# Reading a nanobody interface, change by change

The starting design is a 113-residue nanobody modelled against a bacterial DUF4258 domain-containing protein.

Target sequence: MPGEATADDVEIIRKRVRQEQFLLSKHATKRMDLRARTLADIRQVILSGEVVREYPDEKPYPEYLFLGYPRGRNDPCYVVVASNDETIIVTVHDYDPEVYEPDHRTRRRTQ

Starting design: QVQLQESGGGLVQAGGSLRLSCAASGNTSMLFLMGWYRQAPGKEREFVAAISFFGSSVYADSVKGRFTISRDNAKNTVYLQMNSLKPEDTAVYYCASGFGDYWGQGTQVTVSS

Predicted complex (target, then binder):
């Protein structure tokens, strides 16, 4: 389970997103177009979704994987957020059954 | 689009110093976080250092205490001061911005023993 400092980090991300204080990478914008995801979808995933992975050693900023359901339980949406001084939406992807188990959270073993 | 131009690479003796520069031009909205990566022959590209628009910096463990990143926002230029250089620092150094959206052409740094 994340510690108290990690929980504070996620709340900082959500506060910034509520206040529209974040950046979209060019890659994330391209992925949103390809996946037909709106900014409202991305905000919903971050504000109401669950952090399912944390990458505290990622450089330059720690990264967080949010999972949410903008259009209901058949529509899992994953948002990768990097955050330190700024909050940046790094990429967006859909559920891939070759990567995740049907619970949408557990990564499948790969060779 | 953004263009990044590195300079300041070269050959230096172990224990010496070099200062790299990266001048950025074009769409400045993608210049918030700028940094340096390096790639030695036969190795994967690795993170070296990054600096935010507000001056906060992050370093790879291998360079902490030896390298200092700084920026001049008025000139859209980022600097990497490399001190106490070791042969292991030999690599092509790349400037990057926009979380890897934009890369320079690279500048060679060679540290002789």
């Amino acid at each position: 389970m994340p510690g108290e400092a990690t929980a504070d980090d996620v709340e900082i991300i959500r506060k910034r997103v509520r206040q529209e204080q974040f950046l979209l990478s060019k890659h994330a914008t391209k992925r949103m177009d390809l996946r037909a995801r709106t900014l409202a979808d991305i905000r919903q995933v971050i504000l109401s979704g669950e952090v399912v992975r944390e990458y505290p050693d990622e450089k330059p900023y720690p990264e967080y994987l949010f999972l949410g359901y903008p259009r209901g339980r058949n529509d899992p949406c994953y948002v990768v957020v990097a955050s330190n001084d700024e909050t940046i939406i790094v990429t967006v992807h859909d559920y891939d059954p070759e990567v995740y188990e049907p619970d949408h959270r557990t990564r499948r073993r790969t060779q | 689009q953004v263009q990044l131009q590195e300079s300041g690479g070269g050959l230096v003796q172990a224990g010496g110093s070099l200062r790299l520069s990266c001048a950025a031009s074009g769409n400045t909205s993608m210049l918030f976080l700028m940094g340096w990566y390096r790639q030695a022959p036969g190795k994967e590209r690795e993170f070296v250092a990054a600096i935010s628009f507000f001056g906060s910096s992050v370093y790879a463990d291998s360079v902490k205490g030896r390298f200092t990143i700084s920026r001049d926002n008025a000139k859209n230029t980022v600097y990497l001061q490399m001190n106490s250089l070791k042969p292991e620092d030999t690599a092509v150094y790349y400037c990057a911005s926009g979380f890897g959206d934009y890369w320079g052409q690279g500048t060679q740094v060679t540290v002789s023993s």

All structures and outcomes here are computed predictions that no experiment has checked. Residues are numbered sequentially along each chain, not by an antibody scheme.

The binder's Phe99, in CDR3, rests on a largely hydrophobic patch formed by target Pro60, Tyr61, Ala82, Ile88 and Val90. Binder Leu33 (CDR1) and Phe47 (framework) lie against the target loop from Lys59 to Tyr61, while binder Phe32 meets target Leu23 and Glu86. In CDR2, Ser52 and Ser56 hydrogen-bond to target Asp85, and in CDR3, Asp101 bonds to the backbone of target Lys26.

## 1. M30Y and F99Y

What is the expected effect of M30Y and F99Y together?

Result: They are expected to enhance binding greatly, and this variant becomes the running best.

In CDR1, Met30 only grazes target Ser25 and Lys26, whereas Tyr30 packs against Lys26. Binder Tyr99 keeps the hydrophobic contacts of phenylalanine and adds hydrogen bonds to target Glu63 and the backbone of Tyr61, suggesting that a hydroxyl suits the patch's polar edge. Binder Tyr102 also gains contact with Lys26. Because the changes come together, neither can take the credit alone.

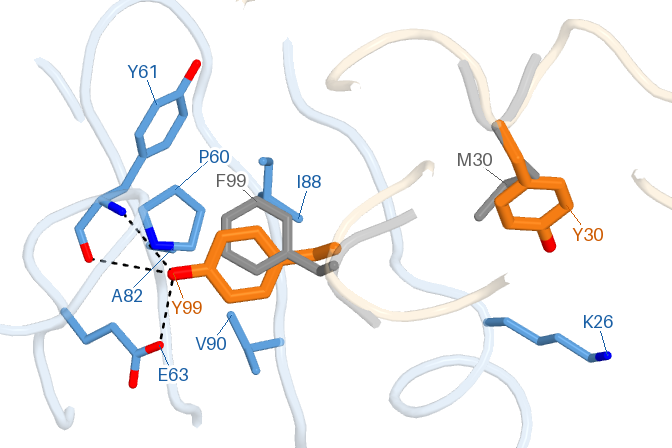
M30Y and F99Y with target Lys26, Tyr61, Glu63 and neighbours, showing old side chains in gray, new ones in orange and target residues in blue. In every panel, a dashed line is a polar contact in that particular model; the description keeps to bonds found in a majority of the models.

## 2. Y30W

Does the Y30W variant gain or lose affinity for the target?

Result: It is predicted to lose affinity, so Tyr30 stays.

Tryptophan reaches target Ser25 as well as Lys26, but binder Tyr99 loses its packing against target Tyr61 and its hydrogen bonds to Tyr61 and Glu63. The larger ring may shift the binder enough to disturb those contacts.

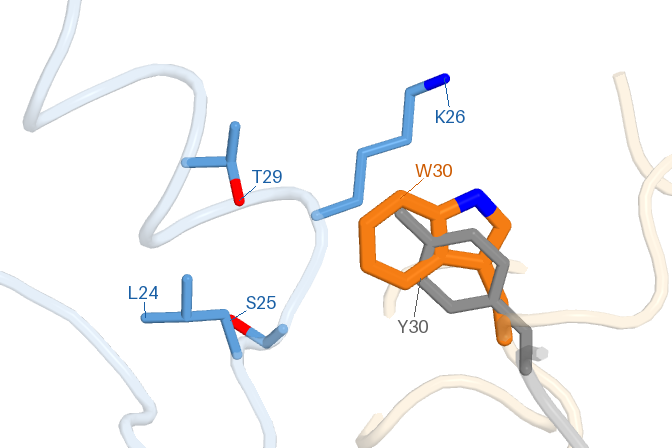
Y30W beside target Leu24, Ser25, Lys26 and Thr29.

## 3. S57A

If we introduce S57A, should we expect the binder to improve?

Result: No, expect no meaningful change. The running best keeps Ser57.

Neither serine nor alanine makes lasting contact with the target from this CDR2 position, which probably explains why removing the hydroxyl matters so little.

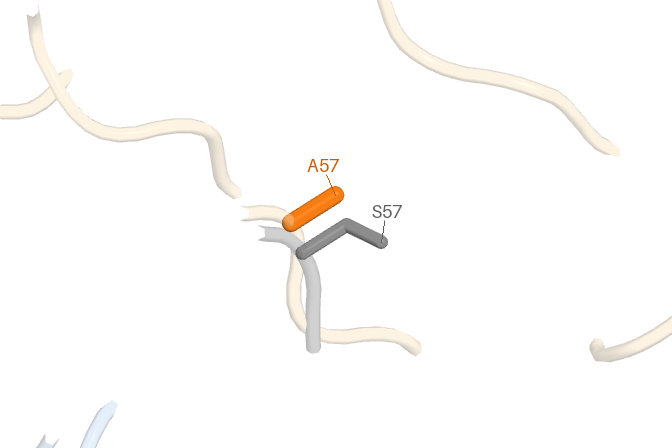
S57A, with no target residue near enough to draw.

## 4. Y99E

How is Y99E expected to affect binding?

Result: It is expected to diminish binding greatly and is not kept.

Binder Tyr99 covers the hydrophobic patch and bonds to target Glu63. With glutamate, the binder cannot be placed reliably, so there are no new contacts to read. A likely cause is the exchange of a ring for a negative charge among nonpolar side chains and near another acid.

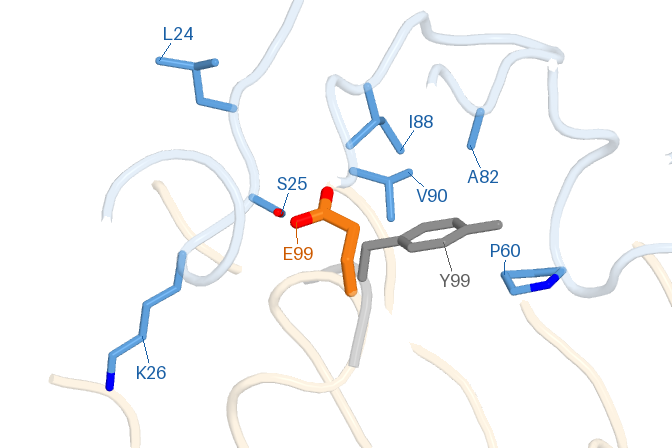
Y99E overlaid on the earlier design's pose, with target Pro60, Ala82, Ile88, Val90 and neighbours.

## 5. Y30H and D101E

Does the variant carrying Y30H and D101E gain or lose affinity?

Result: It suffers a large predicted loss, and neither change is kept.

In the running best, Tyr30 lies against target Lys26, while binder Asp101 touches target Ser25 and Lys26 and bonds to the latter's backbone. Histidine offers a smaller, more polar ring, and glutamate's extra carbon could misplace that bond. The variant's position on the target is uncertain, however, and either change could be responsible.

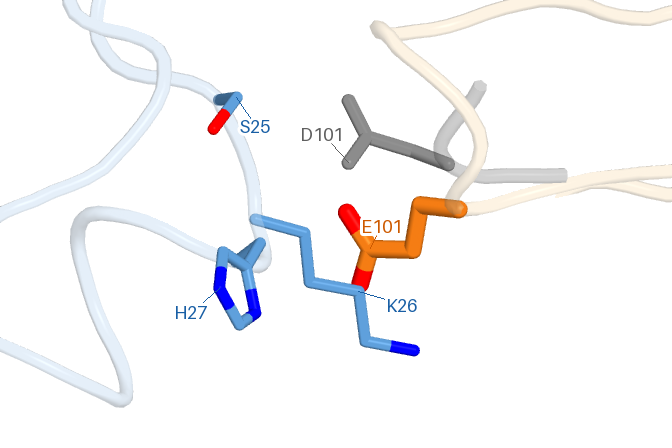
D101E overlaid on the earlier design's pose, with target Ser25, Lys26 and His27.

## 6. Y30P and D101S

Should we expect improvement from Y30P together with D101S?

Result: No, expect a steep decline. The running best stands.

The same binder contacts around target Lys26 are at stake, and again no dependable arrangement emerges. Proline removes the aromatic ring and constrains the CDR1 backbone, while serine is shorter than aspartate and uncharged. Their effects cannot be separated here.

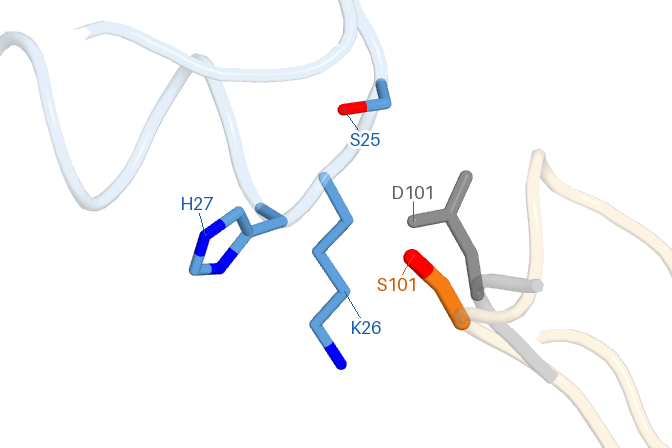
D101S overlaid on the earlier design's pose, beside target Ser25, Lys26 and His27.

## 7. Y99L

What effect should Y99L have on binding?

Result: It is expected to diminish binding, so Tyr99 stays.

Leucine still touches target Pro60, Ile88 and Val90, but it no longer reaches Tyr61 or Ala82 and has no hydroxyl to offer Glu63. The decline is milder than with glutamate, suggesting that a nonpolar side chain meets part of this site's needs, while tyrosine's length and polar tip supply more.

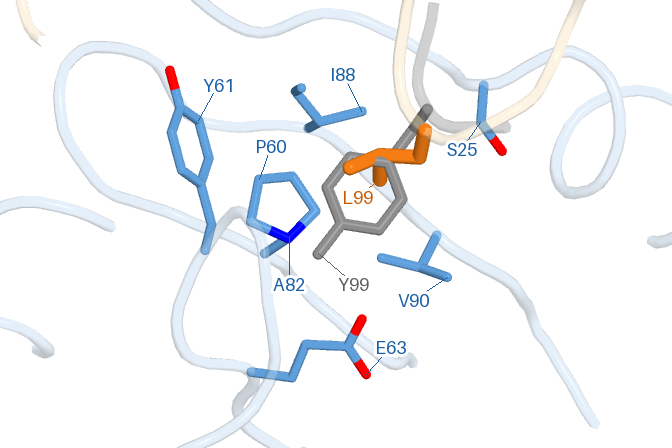
Y99L among target Pro60, Tyr61, Glu63, Ala82, Ile88 and Val90.

## 8. F53R

Does affinity rise or fall with F53R?

Result: Predicted affinity rises, and this variant becomes the running best.

In CDR2, Phe53 merely brushes target Glu86, whereas Arg53 forms a salt bridge with it. The neighbouring binder Phe54 also settles against target Asp85 and Glu86. A long, positively charged side chain plausibly suits this acidic loop better than a nonpolar ring does.

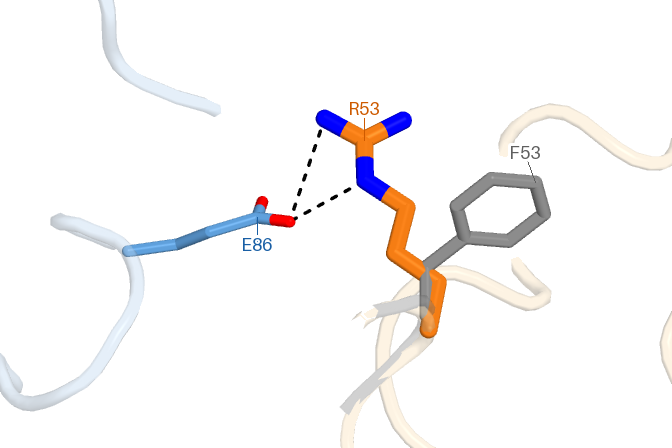
F53R beside target Glu86.

## 9. F54R

If we introduce F54R, should the binder improve?

Result: Yes, improvement is expected, and Arg54 joins Arg53 in the running best.

Phe54 only lies against target Asp85 and Glu86. Arginine forms salt bridges with both and hydrogen-bonds to the Asp85 backbone. Binder Ser56 trades its own hydrogen bond to Asp85 for simple packing, and binder Ala50 and Val58 gain contact with target Pro60. Giving the acidic loop a polar partner at position 54 probably accounts for the gain.

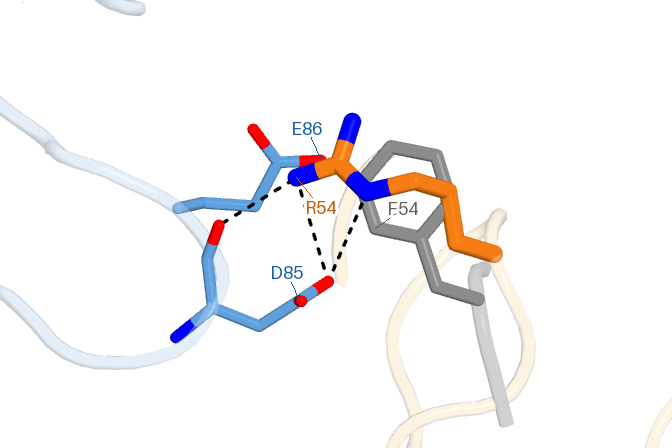
F54R beside target Asp85 and Glu86.

## 10. Y30I

What is the expected effect of Y30I on binding?

Result: It is expected to weaken binding greatly and is set aside.

Isoleucine fails to hold tyrosine's contact with target Lys26. Binder Tyr102 also loses its packing there, Tyr99 stops packing against target Tyr61, and binder Arg54 loses its salt bridge to target Glu86. Hydrophobic character alone seems insufficient at position 30, perhaps because a short, branched side chain lacks the reach.

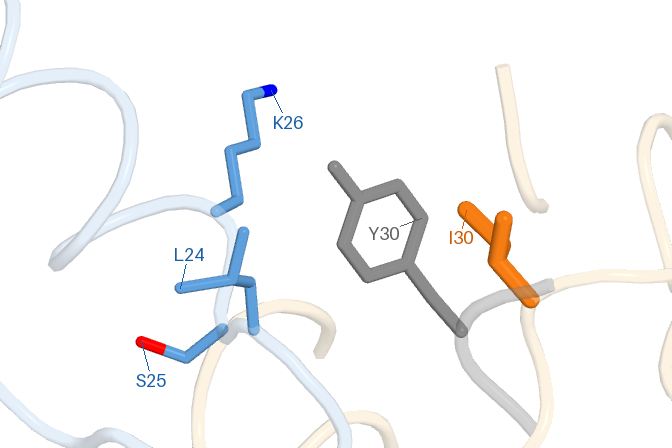
Y30I with target Leu24, Ser25 and Lys26.

## 11. Y30N

Does the Y30N variant gain or lose affinity?

Result: It is predicted to lose a great deal, so Tyr30 remains.

Asparagine has no persistent target contact, and the salt bridge from binder Arg54 to target Glu86 again disappears. A small polar group apparently cannot replace a broad ring lying against target Lys26.

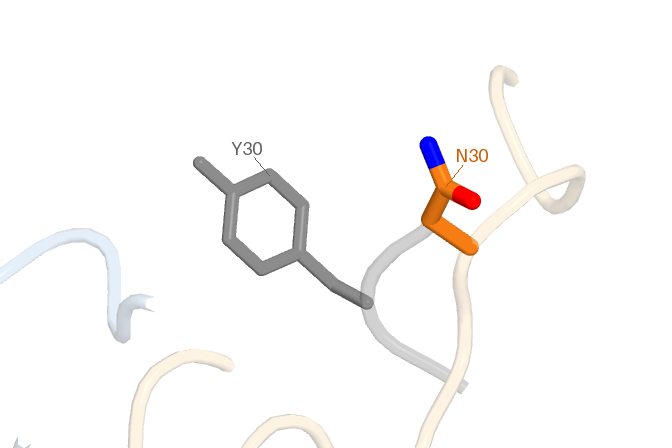
Y30N with the earlier binder overlaid on the new pose and no target residue near enough to draw.

## 12. V58L and Y102Q

Would V58L together with Y102Q improve the binder?

Result: No, expect a large decline. Neither change is carried forward.

In CDR2, Leu58 reaches target Tyr61 in addition to Pro60, which valine already touches. In CDR3, Tyr102 both packs against and hydrogen-bonds to target Lys26, whereas glutamine hardly meets it. Binder Tyr99 also loses its bond to target Glu63. The contacts point toward Y102Q as the costlier change, but neither is tested alone.

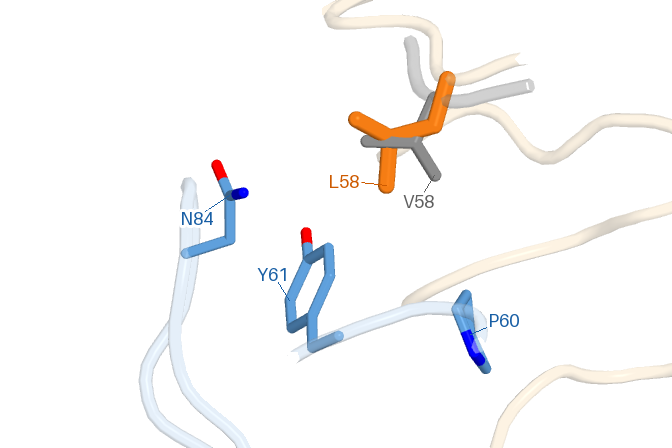
V58L near target Pro60, Tyr61 and Asn84.

## 13. Y99D and Y102Q

How are Y99D and Y102Q together expected to affect binding?

Result: They are expected to diminish it greatly, leaving the running best unchanged.

Binder Asp99 gives up the whole hydrophobic patch and tyrosine's hydrogen bonds, touching only target Ser25. Binder Gln102 again just skims target Lys26, and binder Arg54 loses its salt bridge to target Asp85. This agrees with the poor showing of glutamate at position 99, though the blame cannot be divided between the changes.

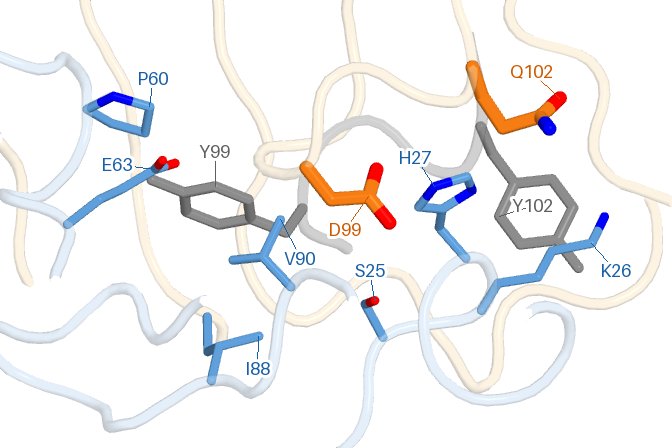
Y99D and Y102Q with target Ser25, Lys26, Pro60, Glu63 and neighbours.

## 14. Y30G

Is affinity gained or lost with Y30G?

Result: A large loss is predicted, and the change is not kept.

Without a side chain, position 30 loses its contact with target Lys26, and glycine may also loosen CDR1. As with isoleucine and asparagine, the bridge from binder Arg54 to target Glu86 is lost. That recurrence suggests Tyr30 helps seat the binder for contacts elsewhere.

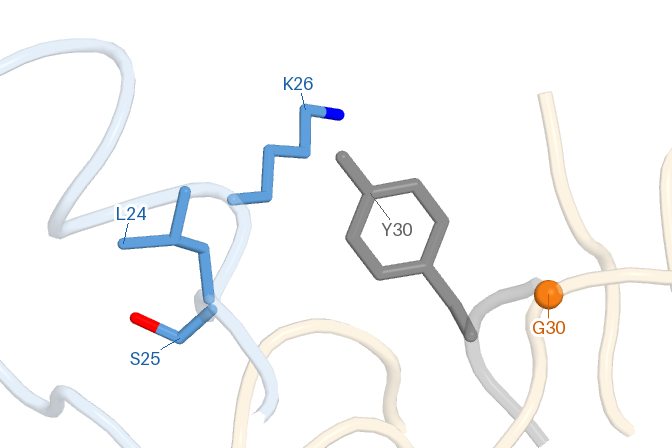
Y30G beside target Leu24, Ser25 and Lys26.

## 15. L33I

If we introduce L33I, should we expect a better binder?

Result: No, expect a steep decline. Leu33 stays.

Both side chains lie against target Pro60 and Tyr61. Elsewhere, binder Val58 loses contact with Pro60, and binder Arg54 gains packing against target Asp85. These small differences do not explain so large an effect. Isoleucine branches closer to the backbone and may fit less comfortably, but that is conjecture.

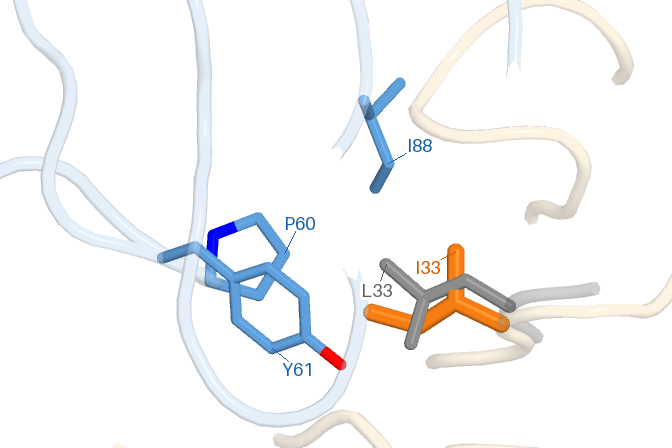
L33I with target Pro60, Tyr61 and Ile88.

## 16. R54Q

What should R54Q do to binding?

Result: It is expected to diminish binding, so Arg54 stays.

Glutamine hydrogen-bonds to target Glu86 but lacks arginine's salt bridges and its bond to the Asp85 backbone. Binder Val58 also slips off target Pro60. The cost could come from the missing charge or from losing the hold on Asp85.

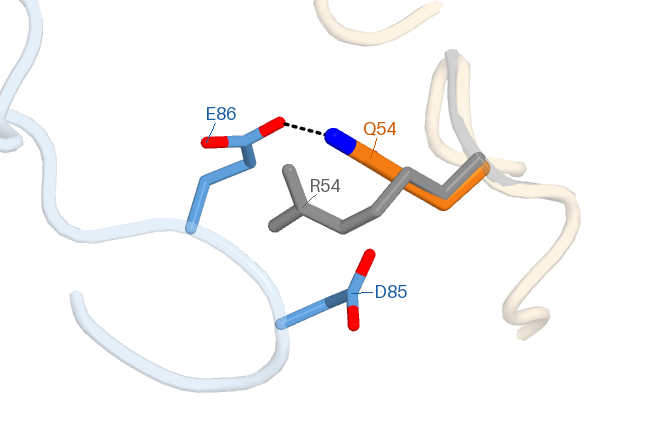
R54Q beside target Asp85 and Glu86.

## 17. R54H

Does the R54H variant gain or lose affinity?

Result: Neither, as predicted affinity is about the same. The running best keeps Arg54.

Histidine makes no salt bridge, yet it does hydrogen-bond to target Asp85. Arginine and histidine thus share a polar link to Asp85 that phenylalanine and glutamine lack, suggesting that this link matters more than a full positive charge.

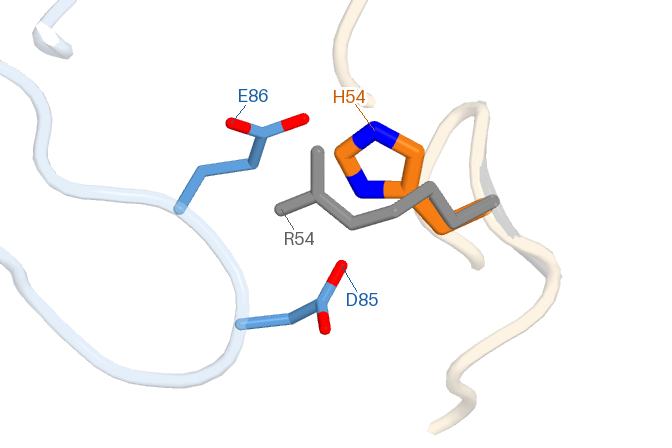
R54H beside target Asp85 and Glu86.

## The overall best design

The best design is variant 9, which carries M30Y, F53R, F54R and F99Y. It is predicted to bind far better than the starting design, and its interface is modelled with confidence.

Final sequence: QVQLQESGGGLVQAGGSLRLSCAASGNTSYLFLMGWYRQAPGKEREFVAAISRRGSSVYADSVKGRFTISRDNAKNTVYLQMNSLKPEDTAVYYCASGYGDYWGQGTQVTVSS

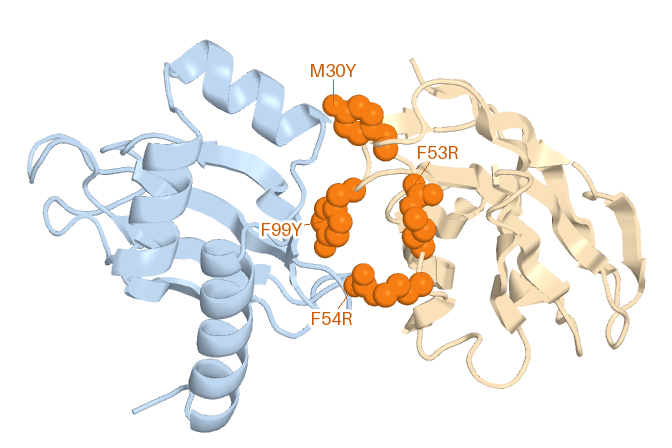
The whole final complex, with the target in pale blue, the binder in pale orange and the side chains that differ from the start as orange spheres.

## What this target wants from a binder

The predictions favor tyrosine at binder position 99, where it covers target Pro60, Tyr61, Ala82, Ile88 and Val90 and bonds to Glu63 and the Tyr61 backbone. They also favor leucine at position 33, which meets the target's Pro60 loop alongside binder Phe47, Ala50 and Val58.

Around target Lys26, the favored binder residues are Tyr30, Asp101 and Tyr102. The case for Tyr30 is the firmest, since the other two are changed only in combinations.

Facing target Asp85 and Glu86, the predictions favor arginine or histidine at binder position 54, apparently for a hydrogen bond to Asp85. Arginine also beats phenylalanine at position 53, although its salt bridge is not among the final design's contacts.

The predictions argue against an acid or a shorter nonpolar side chain at position 99, a small, branched or oversized one at position 30, and phenylalanine or glutamine at position 54. They also disfavor isoleucine at position 33, despite its close resemblance to leucine.